Side-chain changes in a minibinder against a DPANN nuclease domain protein

The surface covered by the binder combined hydrophobic and polar side chains on several strands, a helical edge bearing charged residues, and a loop with an isoleucine next to an aspartate. It belonged to a Phage-Barnase-EndoU-ColicinE5/D-RelE like nuclease 2 domain-containing protein from the DPANN group. All structures and binding outcomes here were computed by a model, not measured.

Target sequence: MVWIFEVKDKSGRRIHLSRERWLHINQEHPEVADYLKELEGAIKNPAKITTHSIDENVKYYYQYFKNRESPAKYLLLIVKYLNGHGFIITAYFVKSIK

Starting minibinder, 83 residues: MSEYESEMYMIGILEKDGKIYPDVLVDEKDVKKVADYARKLGLKVVSEIPLLVIIKSKGKNREEAIKEAEEIAKKFGLELKLN

This is the structural model for those sequences.
């Protein structure tokens, strides 16, 4: 299968973005449409990673974009890890790191 | 490529601190539906964010939690993922 991209996270695990997930993200979160390269960059060099309080296989990747016109300056990627690799399930902008 | 069959519309079982949680991954349009159905079954929804619904099992063990997960999976056409 050909991914939109596949990159290694800071621990060396492969995280991919599928075409179907990218199309879904664009449909549900159109503000992310121009940030595809930045999704890849946020996995490589995140400003912060947090872990879901119950599901340790769900991680929240944040990157800061100070020049956005919106108060939602943080790009958030939600990554689900499965079988030693992961995929981006969604992405959107938020006002703060939670 | 069967990877897409495994990425979304799944339910698994998480164990943390002696508690057991059916863990559901669905698209945004179905998150509220799954959460509402779990509540109708008398289960507590402990996480309800885009794509992820985590439910606290009422079962005393993993086997009872799997039965809860099977019921939810049947309702929404989810793939049951057990490790």
């Amino acid at each position: 299968m050909v991914w939109i991209f596949e990159v290694k996270d800071k621990s060396g695990r492969r995280i991919h973005l599928s075409r179907e997930r990218w199309l879904h993200i664009n449909q549900e979160h159109p503000e992310v449409a121009d940030y595809l390269k930045e999704l890849e960059g946020a996995i490589k060099n995140p400003a912060k990673i947090t872990t879901h309080s119950i599901d340790e296989n769900v991680k929240y990747y944040y990157q800061y974009f100070k020049n956005r016109e919106s108060p939602a300056k943080y790009l958030l990627l939600i990554v689900k890890y499965l079988n030693g690799h992961g995929f981006i399930i969604t992405a959107y902008f938020v006002k703060s790191i939670k | 490529m069967s990877e897409y069959e495994s990425e979304m519309y799944m339910i698994g079982i998480l164990e943390k601190d002696g508690k057991i949680y059916p863990d559901v991954l669905v698209d945004e349009k179905d998150v509220k539906k799954v959460a509402d159905y779990a509540r109708k079954l008398g289960l507590k929804v402990v996480s309800e964010i885009p794509l992820l619904v985590i439910i606290k099992s009422k079962g005393k063990n993993r086997e009872e939690a799997i039965k809860e997960a099977e019921e939810i999976a049947k309702k929404f056409g989810l793939e049951l993922k057990l490790n």

Each mutant was made from, and compared with, the best design so far, called the baseline. All changes were in the binder.

1. With I49V and E71K, predicted affinity rose. Binder strand residue Ile49 had rested against target His52 and Tyr60, which the shorter valine only grazed. Position 71, in the second helix, had no lasting target contact before or after. The contacts did not explain the gain, and both changes entered the baseline.

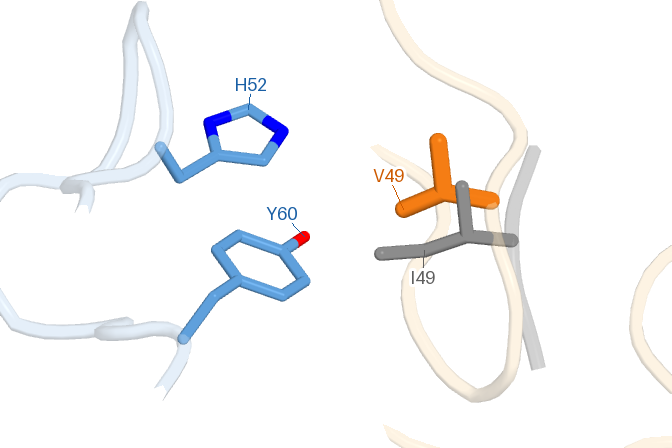
I49V beside target His52 and Tyr60, with the old side chain gray, the new one orange and target residues blue. In every panel, a dashed line is a polar contact in that particular model; the text goes by what most predictions agree on, which may be fewer bonds.

2. L51V with L52Q was predicted to be deleterious. Valine at loop position 51 kept the contacts with target Ile89 and Thr90. In the fourth strand, glutamine exchanged leucine's packing against target His52 and Val58 for a hydrogen bond to target Asp55, possibly poor compensation for the lost nonpolar contact.

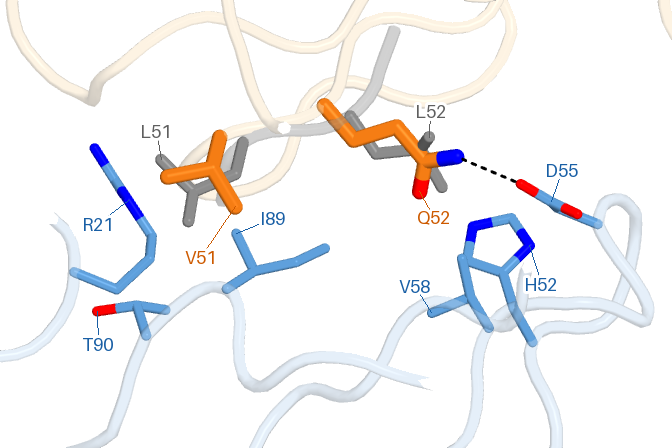
L51V and L52Q with target His52, Asp55, Val58, Ile89 and Thr90.

3. L14N with D23K made binding far less likely, by the model. Binder strand residues Leu14 and Asp23 had respectively touched target Asp55 and formed a salt bridge with target Lys80. The mutant could not be placed reliably, so repulsion between the two lysines was only a plausible explanation.

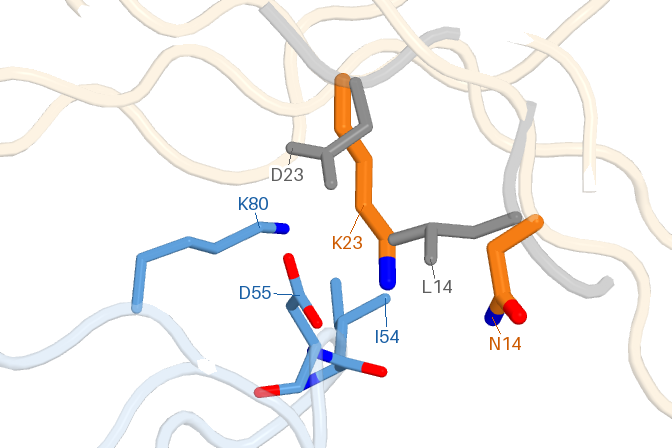
D23K and L14N laid onto the earlier pose, near target Ile54, Asp55 and Lys80.

4. After K16R and L52G, predicted affinity fell sharply. In the binder's first strand, Lys16 had hydrogen-bonded to the backbone of target Ser53 and lain against target Ile54. Glycine removed the side chain that had covered target Val58. No dependable binding arrangement emerged, and neither change could be blamed alone.

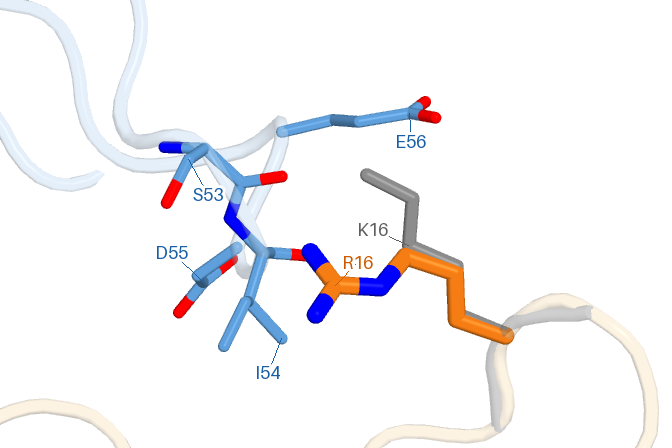
K16R laid onto the earlier pose, beside target Ser53, Ile54, Asp55 and Glu56.

5. S47K alone was predicted to be very harmful. Ser47, in the binder's third strand, had formed a hydrogen bond with target His52, and with lysine there the model found no convincing placement. The site probably suited a small hydroxyl group better than a long, positive side chain.

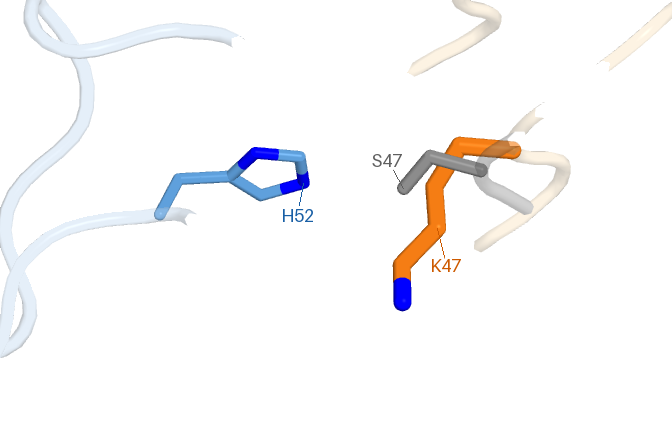
S47K beside target His52.

6. D23E with V49I increased predicted affinity. Binder Glu23 kept the salt bridge to target Lys80 and added packing against target Asp55, despite their like charges, while the restored Ile49 settled against target Tyr60. Longer reach at either position may have helped, and both changes were carried forward.

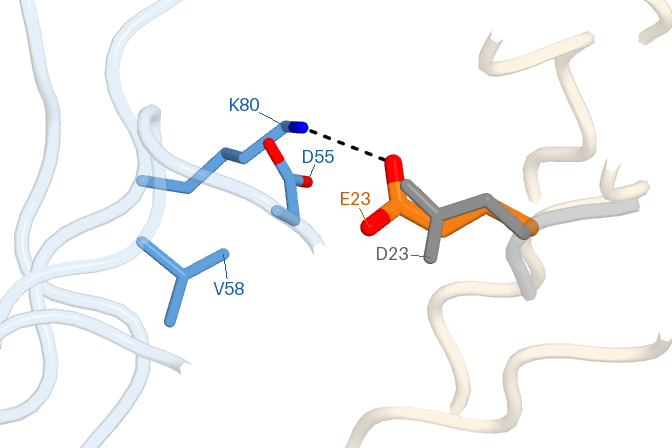
D23E with target Asp55, Val58 and Lys80.

7. M8W and P50Y together lowered predicted affinity greatly. Binder loop residue Met8 had contacted target Arg21, Phe87 and Ile89. Tryptophan kept the arginine but left the hydrophobic pair, hydrogen-bonding to target Glu20. At loop position 50, tyrosine pressed against target Thr90 and Tyr92, whereas proline had only brushed target Ile78 and Tyr92. Either large ring may have fitted poorly.

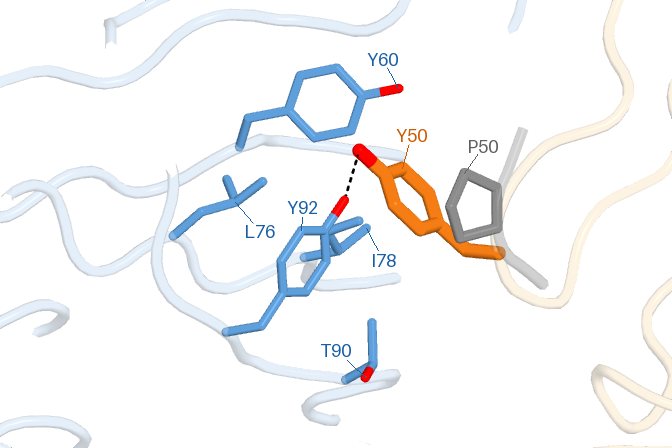
P50Y among target Tyr60, Ile78, Thr90 and Tyr92.

8. The E7Y, E23Y mutant was much less likely to bind, by the model. Binder loop residue Glu7 had hydrogen-bonded to target His16 and Ser18, whereas tyrosine bonded to target Asn83 and lay against target Leu82 and Phe87. Binder Tyr23 still touched target Lys80 but could not form a salt bridge. Losing either carboxylate could have been costly.

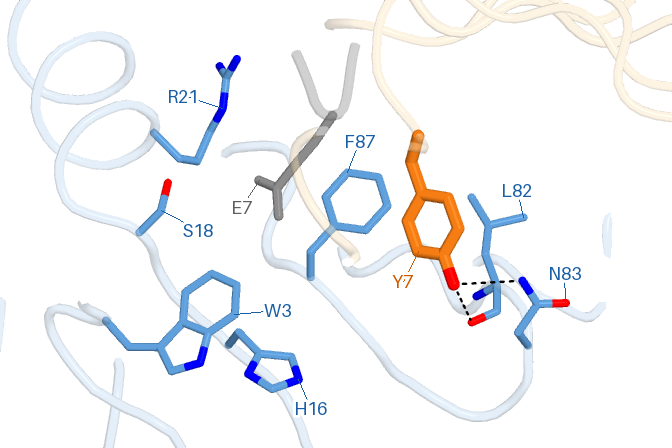
E7Y with target His16, Ser18, Leu82, Asn83 and Phe87.

9. I54L was predicted to be neutral. Either isomer in the binder's fourth strand met the target's own Ile54, suggesting some tolerance of shape, although the hydrogen bond from binder Lys16 and the packing of binder Glu23 against target Asp55 disappeared. The baseline kept isoleucine.

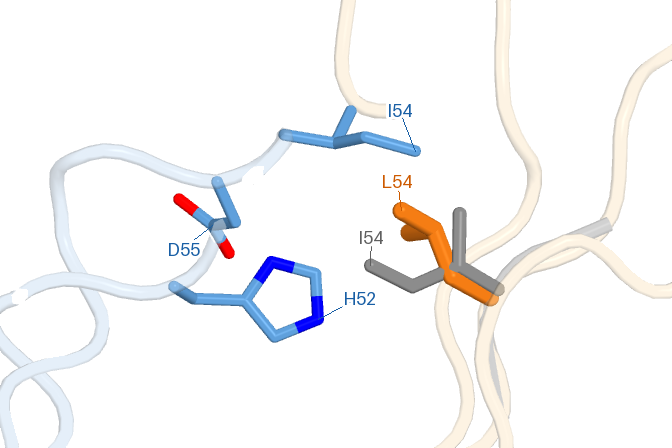
Binder change I54L near target His52, Ile54 and Asp55.

10. E23M with L51V brought a large decrease in predicted affinity. Uncharged methionine scarcely reached target Asp55 and Lys80, while valine preserved leucine's contacts with target Ile89 and Thr90. The missing salt bridge was a likely contributor, though it was not isolated, and binder Glu7 also lost its hydrogen bonds.

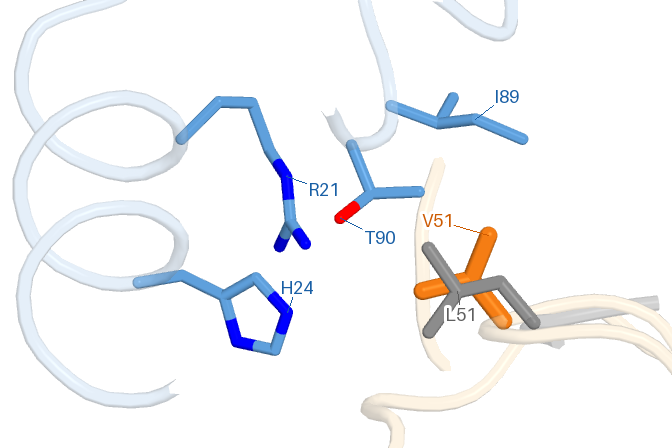
L51V with target Arg21, His24, Ile89 and Thr90.

11. L51A was predicted to be beneficial. Alanine in this loop stayed against target Ile89 but no longer reached target Thr90, and binder Glu28 gained a hydrogen bond to target His29. The smaller side chain may have let the binder seat better. Ala51 joined the baseline.

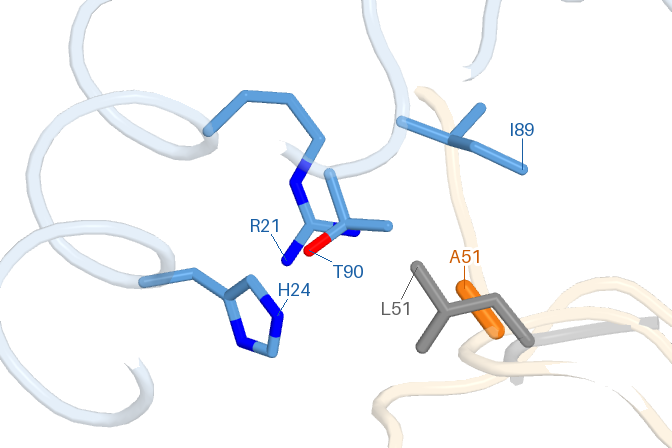
L51A with target Arg21, His24, Ile89 and Thr90.

12. With D27F and L52S, predicted affinity fell. Phenylalanine at loop position 27 still touched target His24 and removed a like-charge approach to target Glu20, but gave up aspartate's salt bridge to target Arg21. Binder Ser52 lost target Val58 and merely grazed target Ile89. Either loss could have mattered.

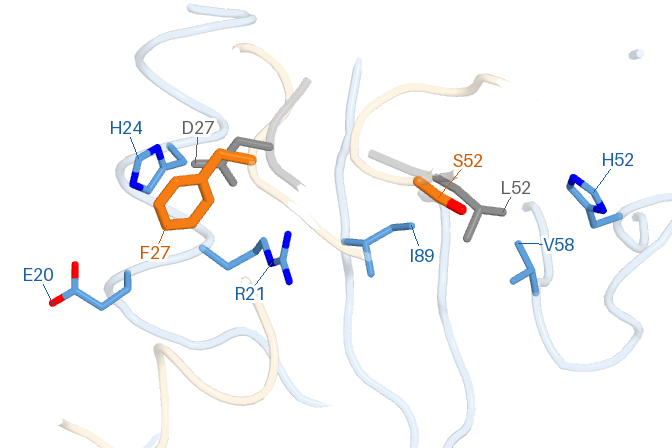
D27F and L52S with target Glu20, Arg21, His24, Val58 and Ile89.

13. L52S by itself was predicted to be harmful. Leucine had packed against target Val58, whereas serine made no persistent target contact. This single change supported the inference that the strand needed a hydrophobic side chain long enough to reach the valine.

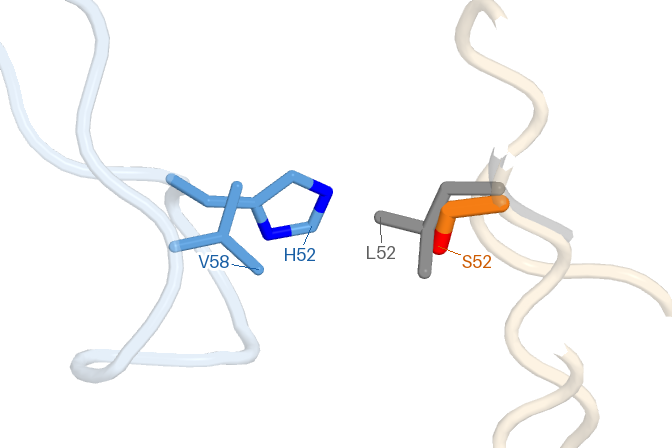
L52S near target His52 and Val58.

14. Y4R with K40S raised predicted affinity. Binder loop residue Tyr4 had lain against target Arg19 and Glu20, but arginine found no stable partner. Position 40, in the first helix, had none in either form. The contacts offered no clear reason for the rise, and both changes were kept.

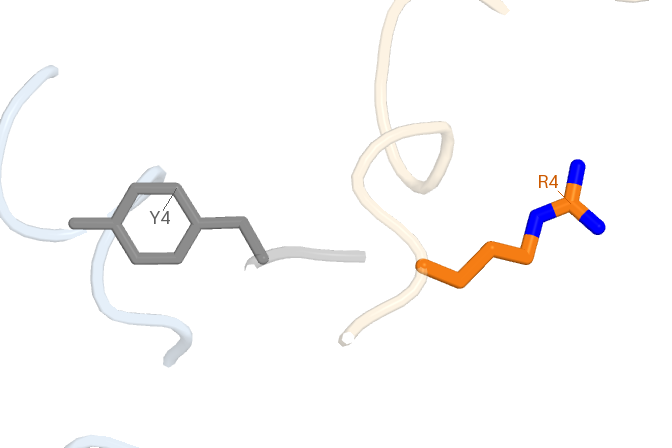
Y4R with the old binder laid onto the new pose and no target residue close enough to draw.

15. L52Y decreased predicted affinity. Tyrosine retained leucine's contact with target Val58 and added packing and a hydrogen bond to target Asp55. However, binder Met8 left target Ile89, and binder Asp27 lost its hydrogen bond to target His24. The larger ring may have gained local contacts at the expense of the overall fit.

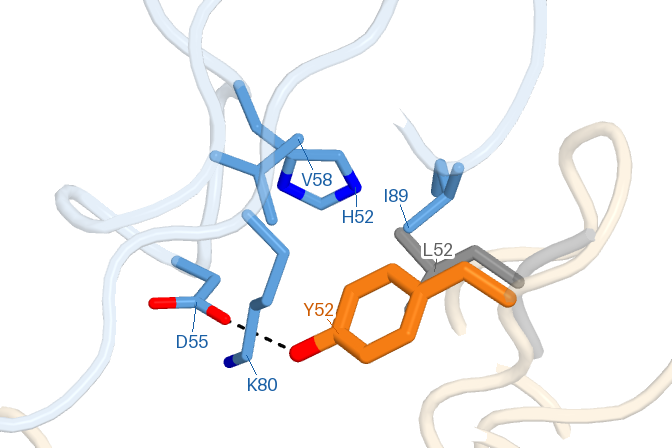
L52Y with target His52, Asp55, Val58 and Lys80.

16. M8N with P50E was predicted to be strongly deleterious. Asparagine hydrogen-bonded to target Arg21 but lacked methionine's contact with target Ile89. Glutamate touched target Thr90 as well as proline's partner, target Tyr92. Reduced hydrophobic packing or a loop loosened by removing proline could have been responsible.

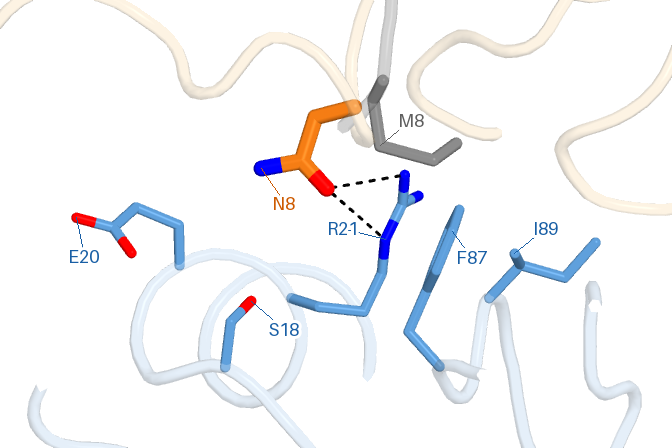
M8N with target Arg21, Phe87 and Ile89.

17. After L25R and D27I, predicted affinity dropped steeply. In the binder's second strand, Leu25 had rested on target Phe87, whereas arginine brought positive charge near target Lys80. Isoleucine forfeited aspartate's salt bridge to target Arg21 and hydrogen bond to target His24. Both changes appeared to worsen the charge match, but their effects could not be separated.

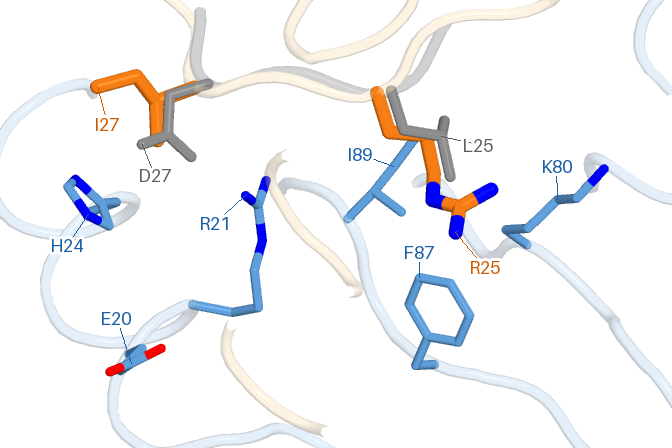
L25R and D27I with target Arg21, His24, Lys80 and Phe87.

18. The reversion A51L made binding far less likely, by the model. Leucine again reached target Thr90 as well as Ile89, while binder Glu28 lost its bond to target His29 and binder Leu52 left target Val58. This strengthened the inference that bulk here disturbed contacts elsewhere. Alanine stayed.

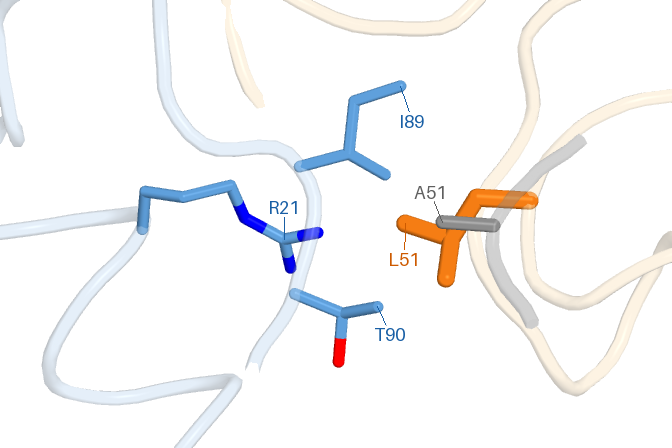
A51L with target Arg21, Ile89 and Thr90.

The best design was mutant 14, which differed from the start by Y4R, D23E, K40S, L51A and E71K. Its predicted affinity was far higher than that of the starting design, and its interface was modelled with confidence.

Final sequence: MSERESEMYMIGILEKDGKIYPEVLVDEKDVKKVADYARSLGLKVVSEIPALVIIKSKGKNREEAIKEAEKIAKKFGLELKLN

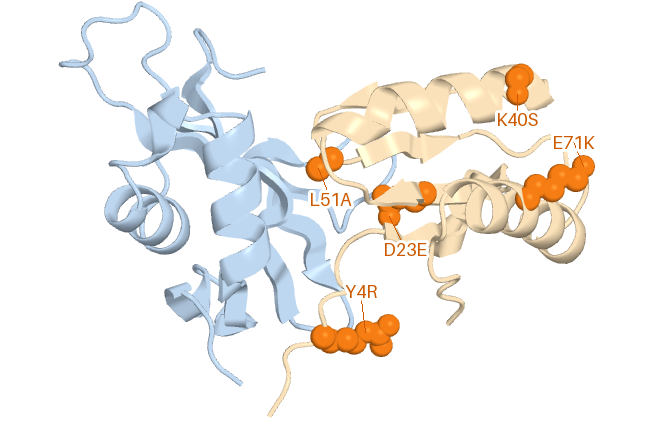
The whole final complex, with the target pale blue, the binder pale orange and side chains that differ from the start as orange spheres.

The predictions favored a binder that covered the target's strands with moderately sized nonpolar side chains: binder Met8 on target Ile89, Leu25 on target Phe87, Ile49 on target Tyr60, Pro50 on target Tyr92 and Leu52 on target Val58. Single changes gave the clearest preferences, namely alanine over leucine at binder position 51, leucine over serine or tyrosine at 52, and serine over lysine at 47, facing target His52. Either isoleucine or leucine served at binder position 54, which joined binder Lys16, Tyr21 and Val46 around target Ile54.

Around this packing, the predictions favored acidic binder residues, with Glu23 facing target Lys80, Asp27 facing target Arg21 and His24, and Glu7 facing target His16. Every mutant that gave up one of these charges, or replaced binder Met8 and Pro50, had lower predicted affinity, although each carried two changes. The model also disfavored bulk reaching toward target Thr90 from the binder's loop, and a new hydrogen bond did not rescue mutants that surrendered hydrophobic packing on target Val58 or Ile89 by changing binder position 8 or 52.